Q: The target is a DP-EP family protein from Shewanella: MDTYTFDVKVIVDSNSVPVFNYYAPGSDKPLTSEERVVTITGPSIIFYKLIETEFSPAGLKFVGAGFKTPFDGVIENVYVSDNGDTLVLEDLCVDTGTSNFQLLLKTTENNLTLMSPDPQVINKKK

The starting minibinder is: MKVKEVERIGEDRVVEVLYKRRKVNGRIGKEGGTMAWFFLPPGERISKDELALMGSRAIEFVNQ

Backbone model:
Amino acid sequence: MDTYTFDVKVIVDSNSVPVFNYYAPGSDKPLTSEERVVTITGPSIIFYKLIETEFSPAGLKFVGAGFKTPFDGVIENVYVSDNGDTLVLEDLCVDTGTSNFQLLLKTTENNLTLMSPDPQVINKKK
Amino acid sequence: MKVKEVERIGEDRVVEVLYKRRKVNGRIGKEGGTMAWFFLPPGERISKDELALMGSRAIEFVNQ
């Protein structure tokens, strides 16, 4: 069982535009769009861990994931941790395929759910 | 399984799906489209089979 973990920071700049940045655990160097693609060849668990910063909206929590192709069967399970700080995707790698998804978050101050602007990609190969 | 609309956000429609005493929200991005977003309470999970079943019913509801 392989694991992949990303730290996620969400800030809202002075123009009220949310910005999503992704990091390897413990790194402060933002990952490129290519580095955020997860390519798997066996059963894997993918973690997105929310890191709150001084520029993050208050009360930021995961509330799920958005799928362009909800019927593709690539992701076996989606789970939001009890405290809302971790989004977990399980991929059993039964069949080949690609999943494009967006992270879904809520804040205390915003009635609208925040969505990551770029889709995250999990690509599995047999 | 029961589905009802609970909110609209621009052109997106948010529906509540009740299945096996669980409530999850789905956000359908375009009427008749294939896009779906699933909102889970903390501590909840959704499987690919549940995604497919609940997603198809949510899309069917939006298209009626």

Every structure and outcome discussed here is predicted by computer, not measured. What happens on mutating binder lysine 48 to glutamate?

A: Lys48, in helix 1, touches target Gly73 and holds target Glu76 through a salt bridge and a backbone hydrogen bond. The candidate scores far below the start, which remains the current lead. It has no reliable placement on the target, plausibly because the new negative charge repels Glu76.

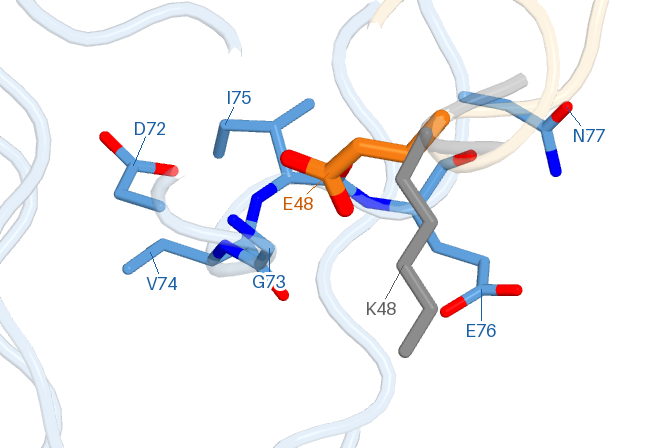
Lysine 48 (gray) to glutamate (orange), overlaid on the earlier pose, with target residues including Gly73 and Glu76 in blue. Throughout, dashed lines are the polar contacts of just the one model drawn; the text counts only contacts that most of the models share.

Q: What about binder glycine 43 to phenylalanine?

A: This loop glycine hydrogen-bonds to the backbone of target Val80 and Ser81. The mutation scores far below the current lead and is dropped. No dependable complex emerges, so the loop may struggle to accommodate a large ring.

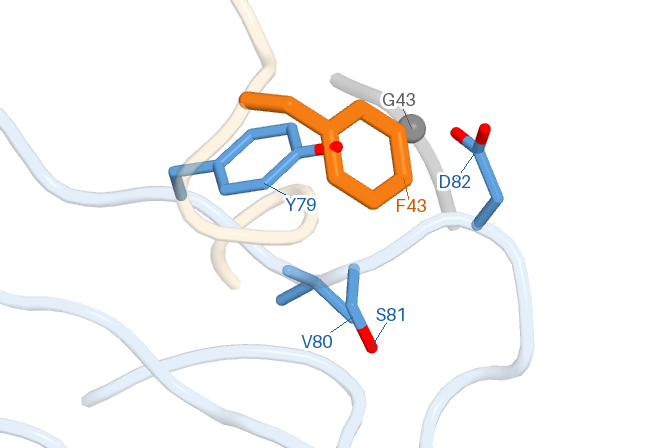
Glycine 43 to phenylalanine, overlaid on the earlier pose beside target Val80, Ser81 and Asp82.

Q: And binder phenylalanine 38 to leucine?

A: Phe38, in strand 4, pairs its backbone with target Ala65. This candidate scores far above the current lead and replaces it. Leu38 keeps the pairing and nestles against target Phe67 and Val78, suggesting that a smaller, branched side chain suits this hydrophobic patch. Binder Met35 also gains contacts, though some others disappear.

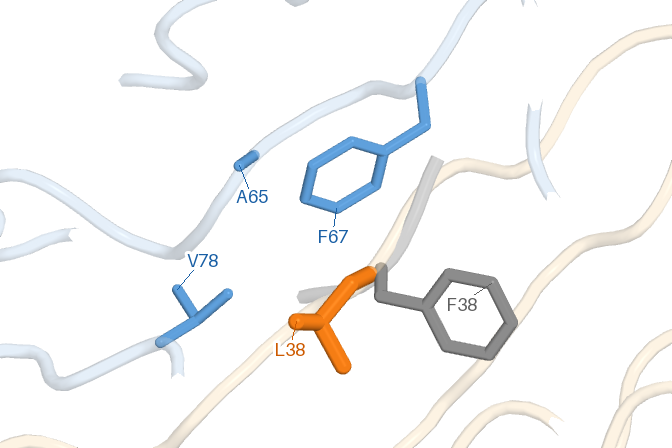
Phenylalanine 38 to leucine, with target Ala65, Phe67 and Val78.

Q: How does binder leucine 40 to phenylalanine fare?

A: Leu40, further along strand 4, bonds to the backbone of target Val63 and rests against target Val78 and Val80. The result scores far below the current lead, so leucine stays. The ring keeps those contacts and adds target Gly64, but binder Leu38 loses target Val78, and binder Gly43 loses its bond to target Ser81. The extra bulk may displace its neighbours.

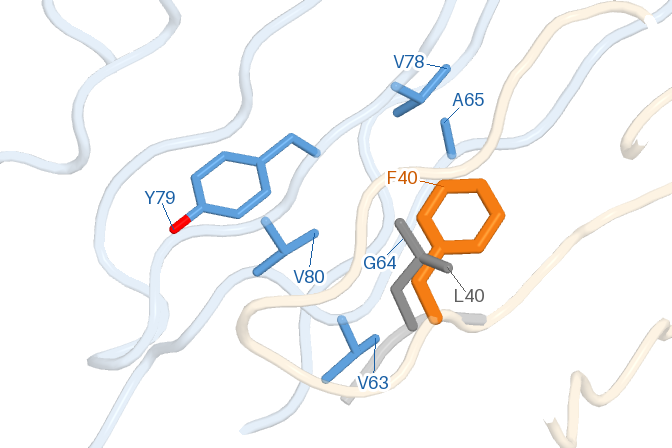
Leucine 40 to phenylalanine, among target Val63, Gly64, Val78 and Val80.

Q: What if the binder combines tryptophan 37 to methionine with lysine 48 to histidine?

A: Trp37, in strand 4, hydrogen-bonds to target Gln102 and lies against target Leu104 and Met115, while Lys48 engages target Gly73 and Glu76. Together the mutations score far below the current lead, and neither is kept. The binder's position becomes uncertain. Losing the broad ring, the salt bridge or both could be responsible.

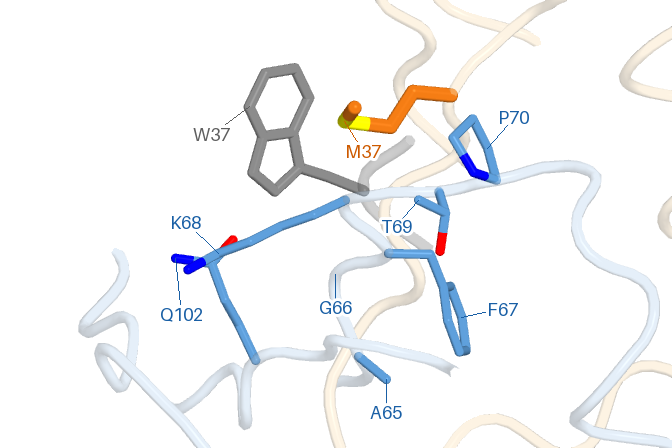
Tryptophan 37 to methionine, overlaid on the earlier pose near target Gly66, Phe67 and Gln102.

Q: How about binder glycine 33 to valine with glutamate 44 to isoleucine?

A: Both sit in loops: Gly33 grazes target Pro70, and Glu44 bonds to the backbone of target Val80. The pair scores above the current lead, and both mutations carry forward. Val33 meets target Pro70 and Phe71, whereas Ile44 only skims the target. Binder Arg45 also gains a salt bridge to target Glu90. The added hydrophobic contact may help, but neither mutation can be credited alone.

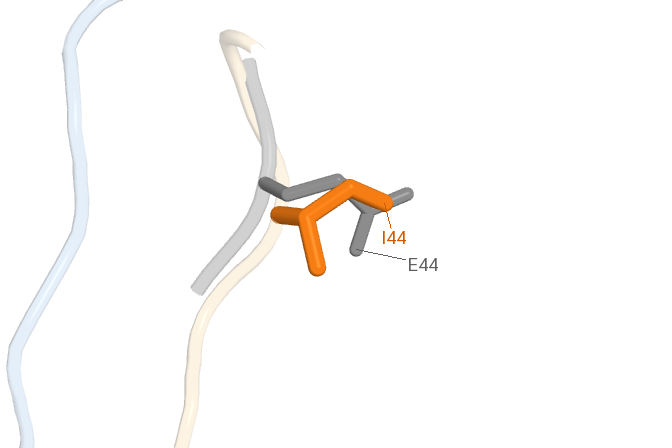
Glutamate 44 to isoleucine, with no target residue near enough to show.

Q: What does binder isoleucine 44 to valine do?

A: Ile44 only brushes target Val78, Tyr79 and Val80. The candidate scores about level with the current lead, which stands. Val44 regains the backbone bond to Val80, while binder Arg45 loses its salt bridge. With so little side-chain contact here, trimming a carbon probably matters little.

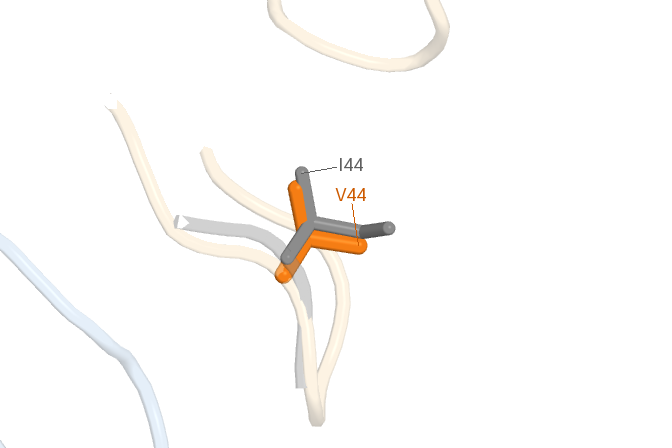
Isoleucine 44 to valine, with no target residue within drawing range.

Q: And binder glycine 26 to phenylalanine?

A: Gly26, in strand 3, has no consistent contact with the target. The candidate scores above the current lead and takes its place. The new ring reaches target Phe71, probably covering more of that aromatic loop residue. Binder Leu38 and Ile46 also regain contact with target Val78, although binder Val33 leaves target Pro70.

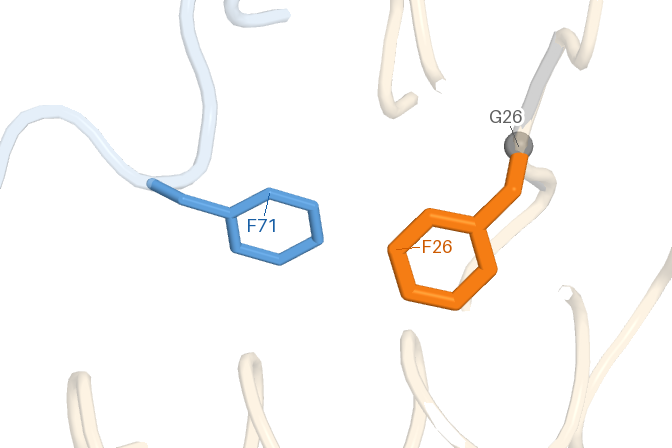
Glycine 26 to phenylalanine, beside target Phe71.

Q: What comes of binder proline 42 to glutamine?

A: This loop proline leans on target Asp82. The mutation scores roughly even with the current lead and is not adopted. Glutamine extends to target Asn83 and Gly84 as well, but losses elsewhere, including a salt bridge from binder Lys48 to target Asp95, may offset that.

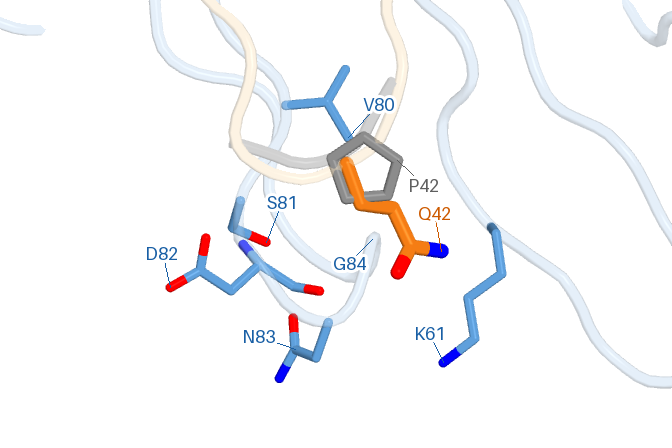
Proline 42 to glutamine, near target Asp82, Asn83 and Gly84.

Q: What about binder methionine 35 to lysine?

A: Met35, in strand 4, lies along target Gly66, Phe67 and Lys68. This candidate scores on a par with the current lead, so methionine stays. Lysine retains the Gly66 contact and hydrogen-bonds to target Gln102, perhaps trading nonpolar contact for a polar one of similar worth.

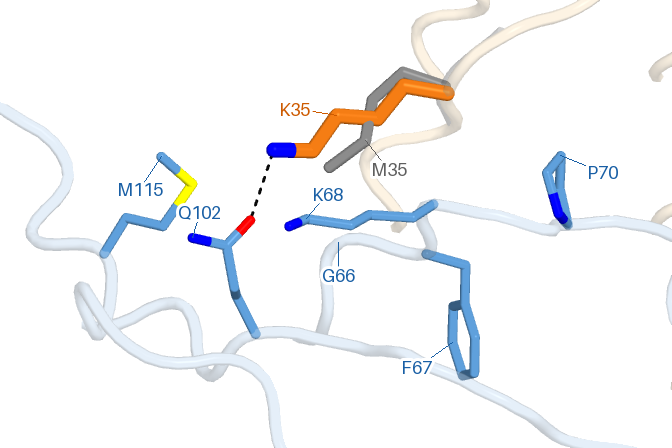
Methionine 35 to lysine, with target Gly66, Phe67, Lys68 and Gln102.

Q: How does binder lysine 48 to glutamine compare?

A: In the current lead, Lys48 forms salt bridges with target Glu76 and Asp95, plus a backbone bond with Glu76. The candidate scores about the same, and lysine is retained. Glutamine preserves the backbone bond and hydrogen-bonds to Glu76 through its side chain too. A neutral donor therefore seems sufficient at this acidic patch, where glutamate is presumably repelled.

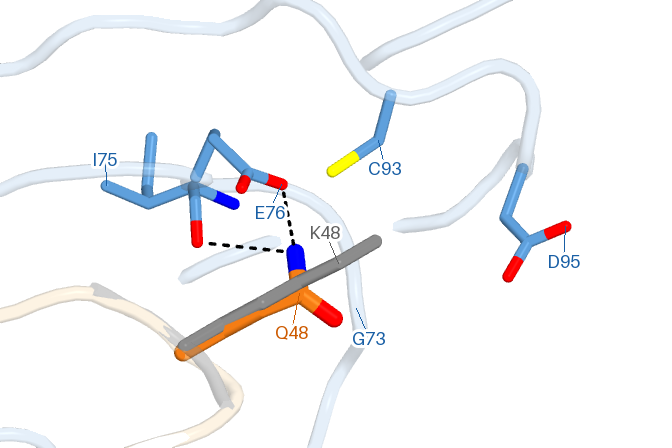
Lysine 48 to glutamine, near target Glu76 and Asp95.

Q: And binder serine 47 to threonine?

A: Ser47, in the loop before helix 1, makes only glancing contact with target Glu76 and Asn77. Threonine scores level with the current lead and is left out. It stays just as peripheral, so its extra methyl group probably has little to do.

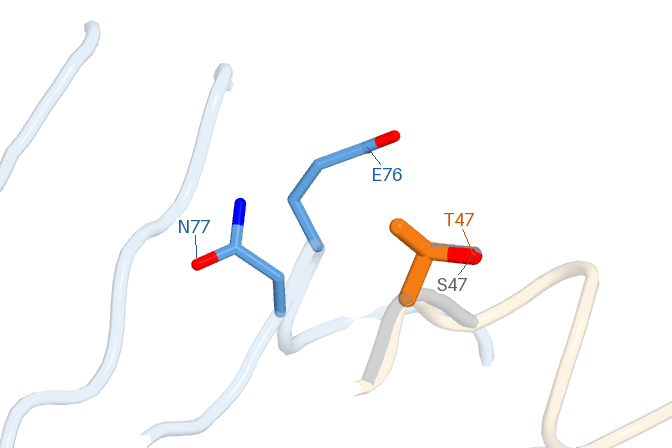
Serine 47 to threonine, beside target Glu76 and Asn77.

Q: What happens with binder leucine 38 to phenylalanine in this background?

A: Leu38 pairs with target Ala65 and contacts target Phe67 and Val78. The reversal scores below the current lead, which keeps leucine. Here the ring touches all those residues, so simply reaching them cannot explain leucine's advantage. Fit may matter more: binder Met35 and Trp37 give up contacts with the target's strands and meet target Met115.

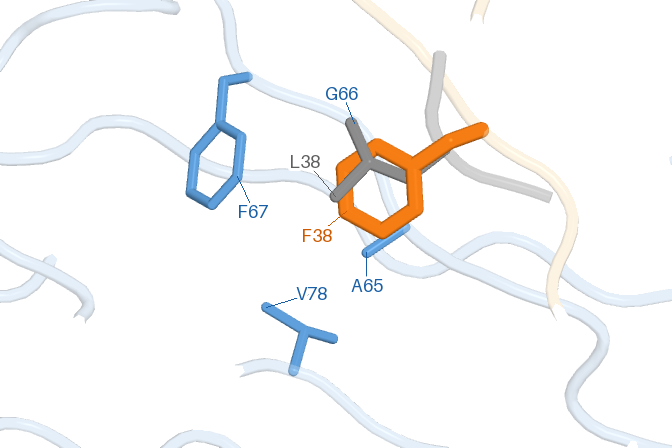
Leucine 38 to phenylalanine, among target Ala65, Gly66, Phe67 and Val78.

Q: What does binder glycine 43 to valine do?

A: Gly43 now bonds to the backbone of target Val80. The candidate scores about even with the current lead and does not replace it. Valine maintains that bond and touches target Asp82. Glycine thus appears dispensable, and phenylalanine's trouble may be its size, though that mutation sits in a different background.

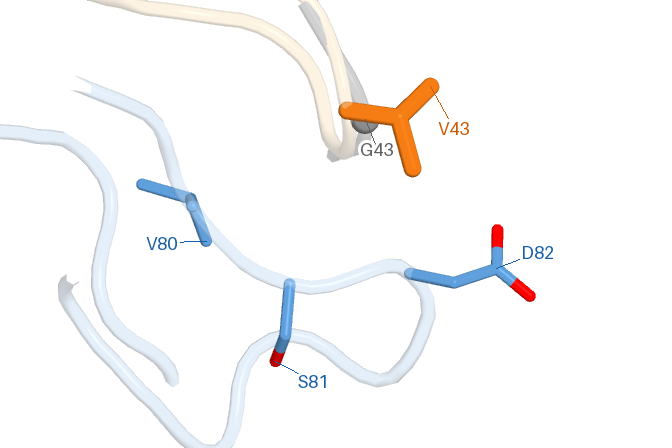
Glycine 43 to valine, with target Val80, Ser81 and Asp82.

Q: How about binder methionine 35 to glutamine?

A: Met35 still runs alongside target Gly66, Phe67 and Lys68. The mutation scores much like the current lead, which is unchanged. Glutamine makes only faint contact with the target. Taken with the lysine result, this suggests that methionine's contacts contribute little.

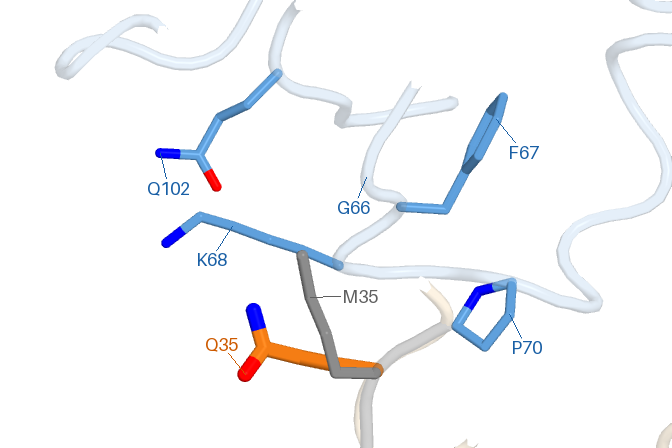
Methionine 35 to glutamine, near target Phe67, Lys68, Pro70 and Gln102.

Q: And binder leucine 38 to histidine with phenylalanine 39 to tryptophan?

A: Leu38 sits against target Phe67 and Val78, and its strand neighbour Phe39 against target Val63 and Leu104. The combination scores below the current lead and is set aside. His38 keeps its backbone bond and the Phe67 contact but loses Val78, as does binder Ile46. Trp39 adds target Thr113. A polar ring in a hydrophobic patch is a plausible cost, but the mutations' effects cannot be separated.

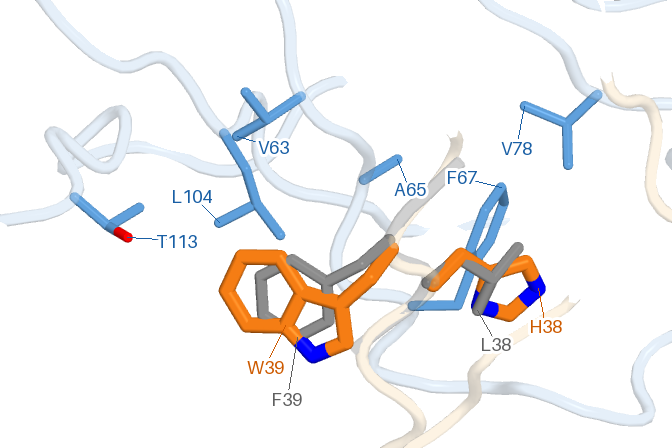
Leucine 38 to histidine and phenylalanine 39 to tryptophan, with target Val63, Phe67, Val78, Leu104 and Thr113.

Q: Which design is best overall?

A: It combines phenylalanine 38 to leucine, glycine 33 to valine, glutamate 44 to isoleucine and glycine 26 to phenylalanine. It scores far above the start, and its interface is predicted with confidence.

Its sequence is: MKVKEVERIGEDRVVEVLYKRRKVNFRIGKEGVTMAWLFLPPGIRISKDELALMGSRAIEFVNQ

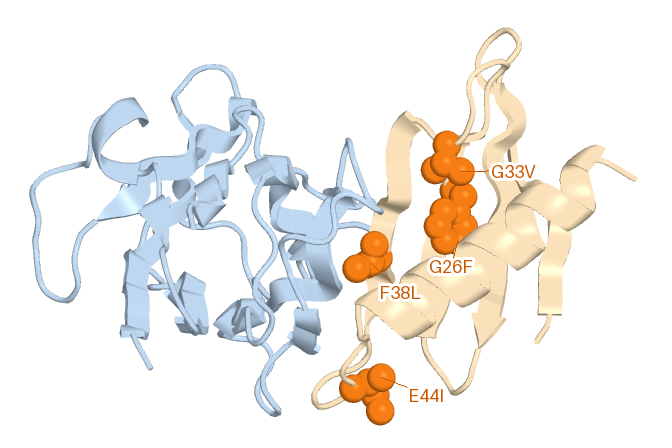
The whole final complex, with the target pale blue, the binder pale orange and side chains that differ from the start as orange spheres.

Q: What does this target want from a binder?

A: The predictions favor backbone pairing supported by well-sized hydrophobic side chains. Binder Ala36, Leu38 and Leu40 pair with target Phe67, Ala65 and Val63, while binder Gly43, Ile46 and Lys48 pair with target Val80, Val78 and Glu76.

Leucine is favored at binder positions 38 and 40, around target Val78. So is hydrophobic cover for target Phe71, from binder Phe26 and possibly Val33. The best design also keeps its aromatic Trp37 and Phe39 against target Leu104, though neither is varied alone. Facing target Glu76, binder position 48 does well with lysine or glutamine, both flexible hydrogen-bond donors. Binder positions 35, 42, 44 and 47 appear more forgiving.

In the binder, the predictions argue against a negative charge at 48 and against phenylalanine at 38, 40 or 43, where a bulky ring seems to disturb the surrounding fit.